Q: The target is threonylcarbamoyl-AMP synthase from Gammaproteobacteria.

Target sequence: MKLLSYDEAAFALQNGEVIAYPTEGVYGLAADATNQSAVERLLAMKQRASSKGFIVMSASLEKLGSLIEPLNAAERTEVLESYRGGFRYTWIVPAKESVPHYLRGDFSTLAIRVTNHPDALALCERMPVGVVSTSANLHQEAPLMSPEAIIEVFGANIAGVMVGETGGLSSPTRIVNLKTKAVIRA

Starting minibinder sequence: SDEDLEEELVFIARAIGEAIKEARGNPALVEAFRRAKERVEEIFERSGDLAEEVRELREALEEFERRIRQ

Predicted structure:
Amino acid sequence: MKLLSYDEAAFALQNGEVIAYPTEGVYGLAADATNQSAVERLLAMKQRASSKGFIVMSASLEKLGSLIEPLNAAERTEVLESYRGGFRYTWIVPAKESVPHYLRGDFSTLAIRVTNHPDALALCERMPVGVVSTSANLHQEAPLMSPEAIIEVFGANIAGVMVGETGGLSSPTRIVNLKTKAVIRA
Amino acid sequence: SDEDLEEELVFIARAIGEAIKEARGNPALVEAFRRAKERVEEIFERSGDLAEEVRELREALEEFERRIRQ
Repeated sequence: MKLLSYDEAAFALQNGEVIAYPTEGVYGLAADATNQSAVERLLAMKQRASSKGFIVMSASLEKLGSLIEPLNAAERTEVLESYRGGFRYTWIVPAKESVPHYLRGDFSTLAIRVTNHPDALALCERMPVGVVSTSANLHQEAPLMSPEAIIEVFGANIAGVMVGETGGLSSPTRIVNLKTKAVIRA
Repeated sequence: SDEDLEEELVFIARAIGEAIKEARGNPALVEAFRRAKERVEEIFERSGDLAEEVRELREALEEFERRIRQ
């Protein structure tokens, strides 16, 4: 079993590899958001049909600045304060036109998360922008709950599993469009 | 909850926002889409079975989106 330190995980990502890592919810799979071939390999591992539901996770809105349109002060506060509650927030925000299709597809938006989970944050602080993140499961299967299970299923295709602990399985997610304020799974 | 469902909901949320943006210059289309979205949310609240309901919601939104684009 290959466990990665924060530095080893960031190095693997920056070299175009995929890793597994703990998140606020379950284990996720991550690829460097700026590496098209890495993102495409990650999505291929997930067997396609659900691949457009991924998020871009980062340590800060500033690091996401090359991908998203600027947020005004009230919007920044709303996004950052959402992470102080007990809910996991995914924000749908306007993407810059320059963002390539492998990230935004045909949409004008990106789904983002600014993580405050200690292990995920430590990873994302080491990345220049952030990571494409999706759950660590094969399509239509339950999330894998341990590094051992993740290695059994994905081991040939990932550099390893980063150290840390997941936040839990059952936390509800709120998905909010920043501009329209529409909320799903409130 | 099902992590596959979360990812489907992220896709649906982006699709709804995109449909509203495309219909922005046509108030009748924006209103039609808002009513369709409300009906989708009502189905969501009544059933309680998120996996099957998410698939139905996705299909309905995709069909509505195709209609807006014609």

A: All structures and outcomes here are computed predictions of the interface, with no experiment behind them.

Q: What does E53→Q do in the binder's third helix?

A: The variant is superior to the start by the score and becomes the baseline. E53 has no stable contact with the target, while Q53 just brushes target R185. The replacement removes a negative charge and keeps a polar tip, but so faint a contact does not explain the gain.

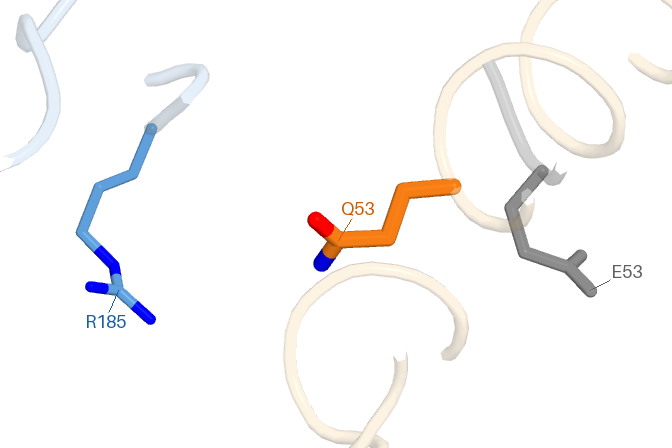
E53→Q near target R185, with the old side chain in gray, the new in orange and target residues in blue. Dashes in these pictures mark polar contacts in a single prediction; only those that persist from model to model count as bonds in the text.

Q: And A13→V, in the first helix?

A: It is level with the baseline by the score, so alanine stays. A13 only grazes target I92, I175 and I184, whereas valine rests against all three. Binder L9 meanwhile trades target A186 for I175. The added hydrophobic contact brings no clear benefit.

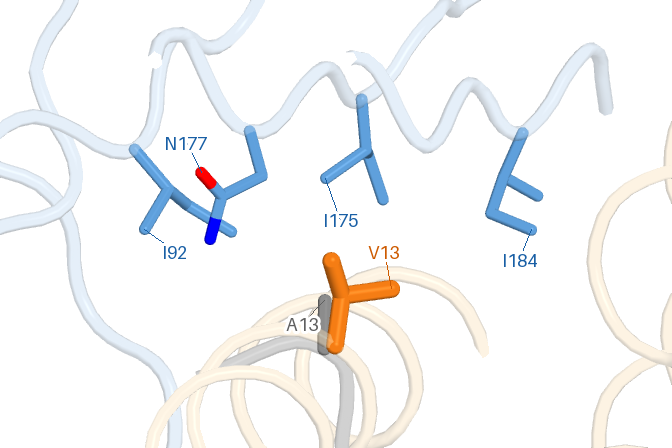
A13→V beside target I92, I175, N177 and I184.

Q: How does F11→Y + F44→G fare?

A: By the score it is superior, and both replacements are kept. Y11 lies against target K52 and F107, as phenylalanine does. In the second helix, F44 leans on target I184 and R185, while G44 forms a backbone-to-backbone hydrogen bond with R185, and binder L57 gains contact with I184. Removing the ring may let the backbones approach, though neither replacement is tested alone.

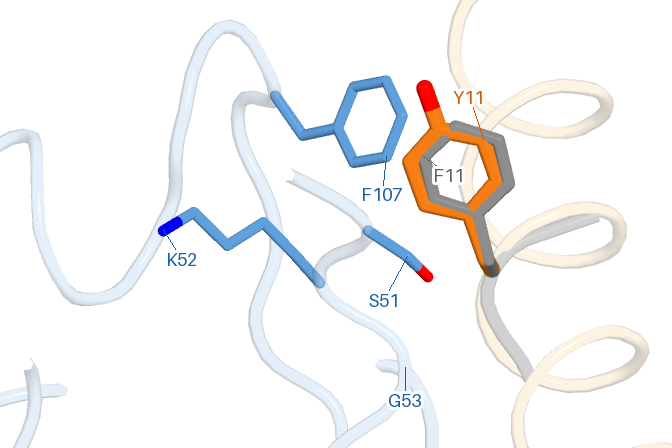
F11→Y with target S51, K52, G53 and F107.

Q: What about S1→W + E3→N + V40→W + L50→T?

A: This variant is far inferior by the score and is dropped. At the binder's N-terminus, W1 loses serine's hydrogen bond to the backbone of target E141. N3 keeps target S135 but gives up V26 and P143. W40 and T50 only skim target I184 and A186, respectively, where their predecessors sit snugly. The binder's G44 hydrogen bond and L57 contact also disappear, so the blame cannot be narrowed down.

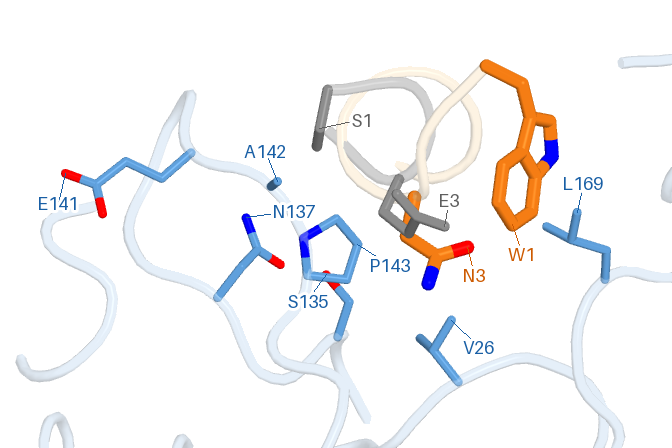
E3→N and S1→W near target V26, S135, E141 and P143.

Q: What happens with G44→F + S47→T?

A: The result is inferior by the score, so the baseline stands. Phenylalanine again meets target I184 and R185, but the backbone hydrogen bond to R185 goes. In the binder's following loop, T47 loses serine's faint touch on that arginine. This fits a preference for a small residue at position 44, although T47 may contribute.

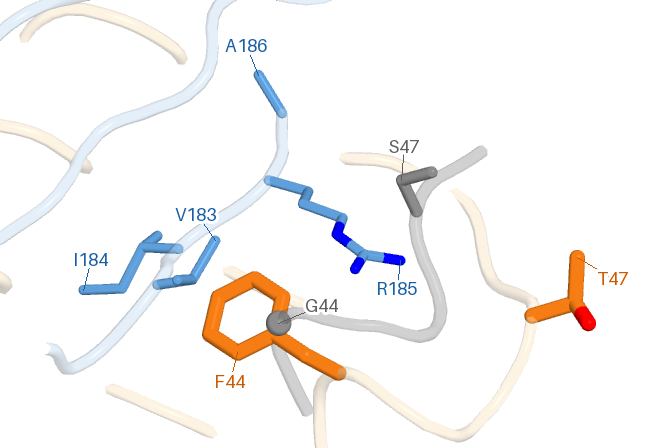
G44→F and S47→T alongside target V183, I184, R185 and A186.

Q: How does E6→D, in the first helix, compare?

A: It is far inferior by the score and is not kept. E6 forms a salt bridge with target R88 and a hydrogen bond with T173; D6 retains only the latter. Binder E7 and L57 also lose their packing against target T134 and I184. Aspartate has the same charge but is one carbon shorter, which suggests that reach matters here.

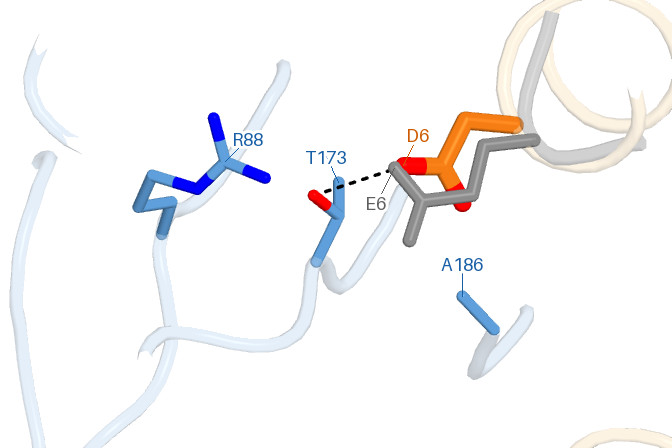
E6→D with target R88, T173 and A186.

Q: And D4→I + Y11→E + E18→N, along the same helix?

A: By the score this is far inferior, leaving the baseline unchanged. I4 lies against target N137, Q140 and E141, but its side chain cannot make aspartate's hydrogen bonds to N137 and the Q140 backbone. E11 keeps target K52 and loses the aromatic partner F107. N18 preserves the hydrogen bonds to target S108, with less packing. Binder S1 and K21 lose hydrogen bonds too. Both polar and aromatic losses may count.

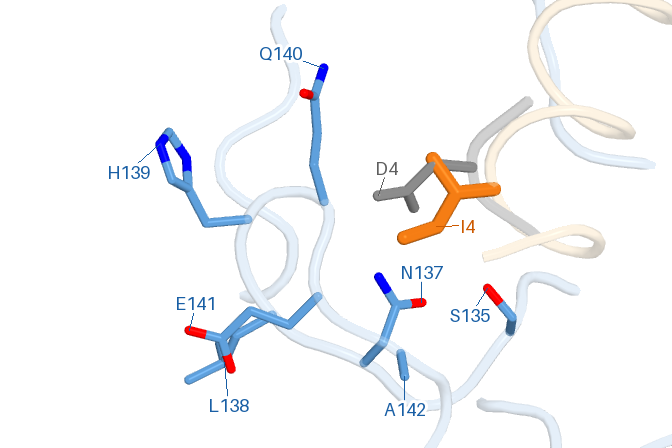
D4→I near target N137, H139, Q140 and E141.

Q: What comes of L5→D + A13→M + R35→E + K37→I?

A: The variant is superior by the score, and all four enter the baseline. Where alanine makes only glancing contacts, M13 settles against target I175, A182, V183 and I184. Binder positions 5 and 35 remain off the interface, and I37, like lysine, grazes target T180. Binder E6 and V40 gain packing with target T173 and A182, while binder L9 loses target I184 and A186. Long, flexible methionine plausibly suits this hydrophobic strand, but its effect is not isolated.

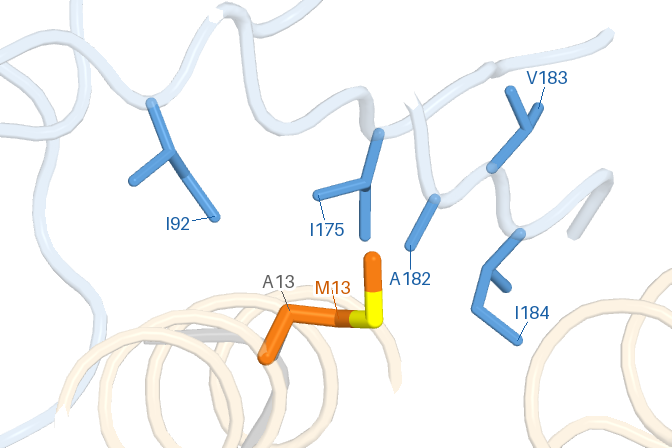
A13→M beside target I92, I175, A182, V183 and I184.

Q: What does D4→N do?

A: It is inferior by the score, so aspartate stays. N4 still hydrogen-bonds to target N137, but loses the bond to the Q140 backbone and the contact with H139. The two side chains are similar in size, so this target loop seems to prefer a charged carboxylate, with both oxygens able to accept hydrogen bonds.

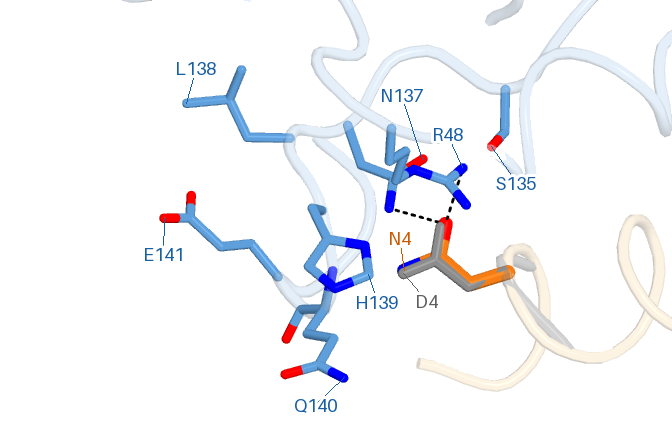
D4→N with target N137, H139 and Q140.

Q: How about V10→Y + V40→I + G44→D + S47→V?

A: That combination is far inferior by the score and is discarded. In the baseline, V10 sits against target G53 and I175, and V40 against target A182 and I184. G44 now only brushes the target, and S47 has no lasting contact. The variant cannot be placed reliably, so its contacts are unknown. Crowding at position 10 or 44 is only a guess.

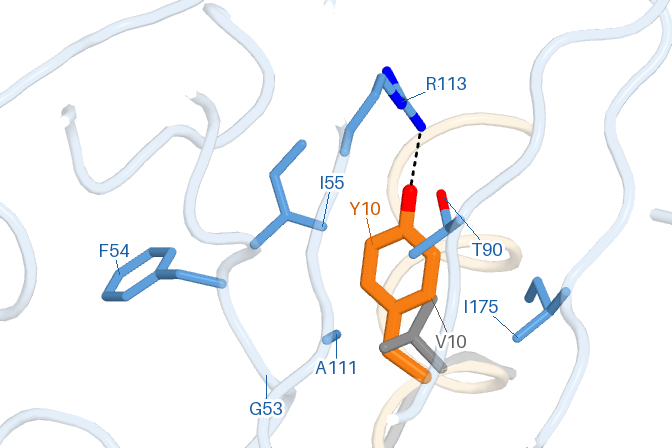
V10→Y with target G53, T90, R113 and I175.

Q: And E7→T + E8→Y, in the first helix?

A: Far inferior by the score, this pair is set aside. E7 forms a salt bridge with target R48 and hydrogen bonds with T134 and S135, whereas T7 keeps only a contact with target G53. Y8 loses glutamate's light touch on target K52. Gains elsewhere, including a salt bridge from binder E3 to target R88, do not compensate. Short, neutral threonine probably cannot sustain the polar network, though Y8 may share responsibility.

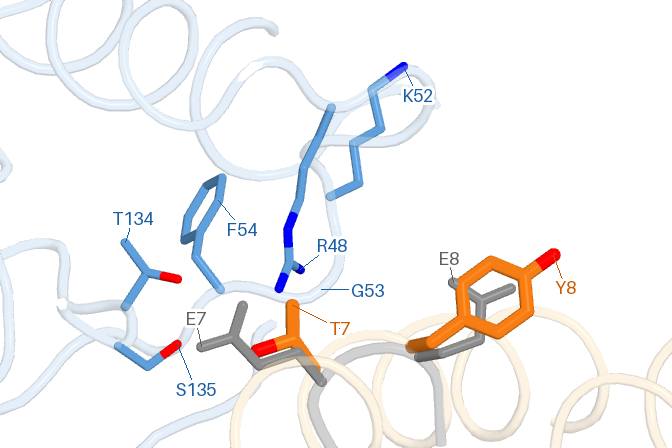
E7→T and E8→Y near target R48, K52, G53, T134 and S135.

Q: Where does I16→L + A28→R + E45→R + E65→R land?

A: It is superior by the score and becomes the baseline. None of the new residues holds a steady contact with the target, and of the old ones only E45 grazes it, at R185. Target A182 switches from binder V40 to I37. These contacts do not account for the improvement.

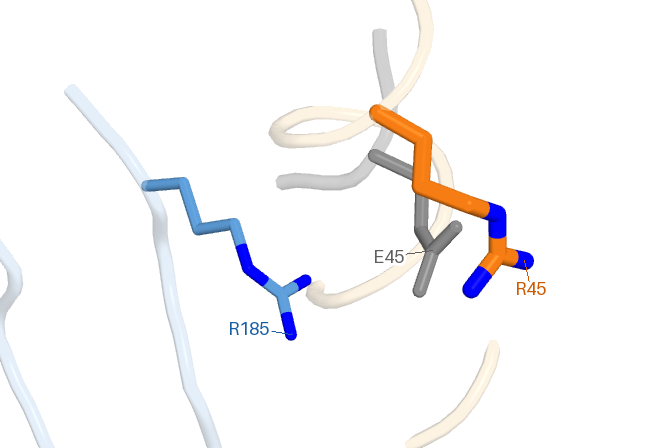
E45→R near target R185.

Q: What about L57→V, in the third helix?

A: The score is essentially unchanged, and the baseline keeps leucine. Both side chains only skim target I184, and binder I37 gains contact with target T180. This peripheral position appears to tolerate either hydrophobic residue.

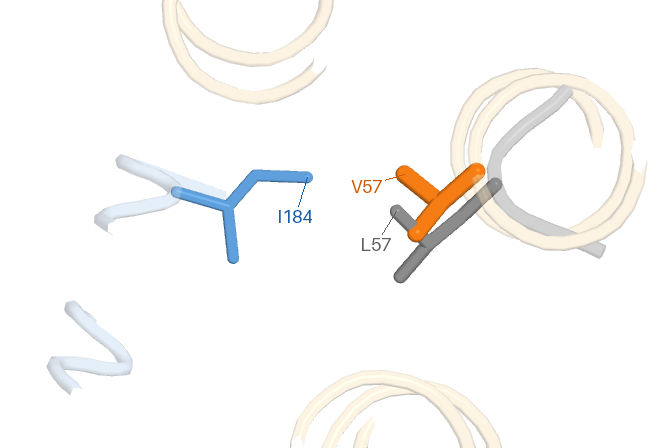
L57→V beside target I184.

Q: How does E3→N + D4→T + R14→F + A15→I turn out?

A: By the score it is far inferior, and none is kept. R14 hydrogen-bonds to target T109 and the backbones of R104 and T109. F14 touches more of that region, including L110 and A111, but makes none of those bonds. N3 loses target V26 and P143, T4 loses target H139 and Q140, and I15 meets target F107 as alanine does. Extra hydrophobic contact seems a poor substitute for the polar anchors, although the individual effects are unresolved.

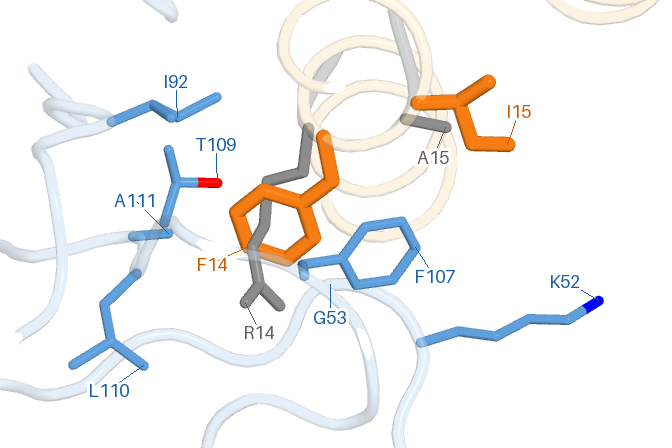
R14→F and A15→I with target I92, F107, T109, L110 and A111.

Q: And E3→M + E6→D + E8→K + I37→V?

A: The variant is inferior by the score, so the baseline holds. M3 keeps target S135 and P143 but loses V26, and D6 again lacks the salt bridge to target R88. K8 loses a faint contact with target R48, whose salt bridge to binder E7 also goes. V37 preserves the contact with target A182. The missing salt bridges are a plausible cause, along with binder S1's lost hydrogen bonds.

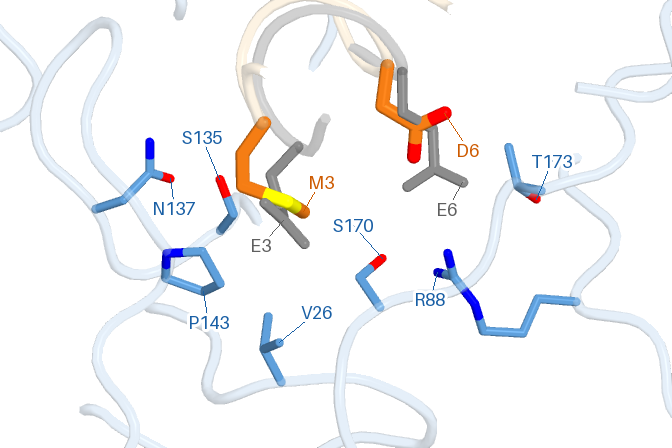
E3→M and E6→D near target V26, R88, S135, P143 and T173.

Q: What does I20→E + G48→S + L57→V give?

A: A variant that is superior by the score, with all three carried forward. E20, in the first helix, rests against target T180 as isoleucine does. Loop position 48 stays off the interface, and V57 still grazes target I184. Binder F33 and E41 gain contacts with target T180 and V183, perhaps through a small shift of the second helix. Since L57→V alone is neutral, the gain probably involves at least one of the other replacements.

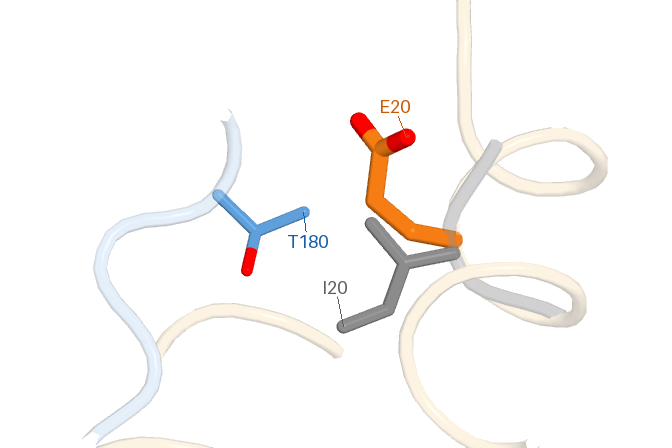
I20→E beside target T180.

Q: Which design is best overall?

A: This latest baseline, which is far superior to the start by the score and has a confidently predicted interface.

Its sequence: SDEDDEEELVYIMRALGEAEKEARGNPRLVEAFREAIERVEEIGRRSSDLAEQVREVREALEEFRRRIRQ

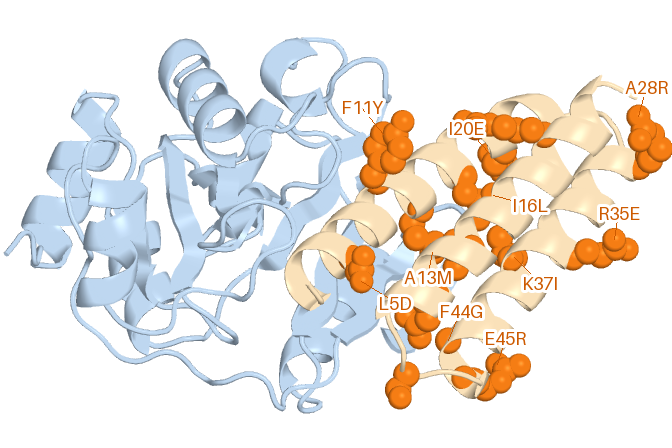
The final complex, with the target in pale blue, the binder in pale orange and side chains that differ from the start as orange spheres.

Q: What does this target want from a binder?

A: The predictions favor a first helix with well-matched polar side chains. Single replacements support aspartate at position 4, facing target N137 and Q140, and glutamate at 6, reaching target R88. Combined replacements suggest keeping E3 for target V26 and P143, E7 for target R48, T134 and S135, and R14 for target R104 and T109.

Among these anchors, they favor compact V10, an aromatic residue at 11 against target F107, and M13 on the hydrophobic patch around target I175 and I184. The other helices line target residues 180 to 186 with F33, I37, V40, E41, L50 and Q53, and glycine appears preferable at binder position 44.

The predictions argue against shortening or neutralizing the acidic anchors and, less certainly, against trading hydrogen bonds for hydrophobic bulk or placing large rings at binder positions 10, 40 and 44.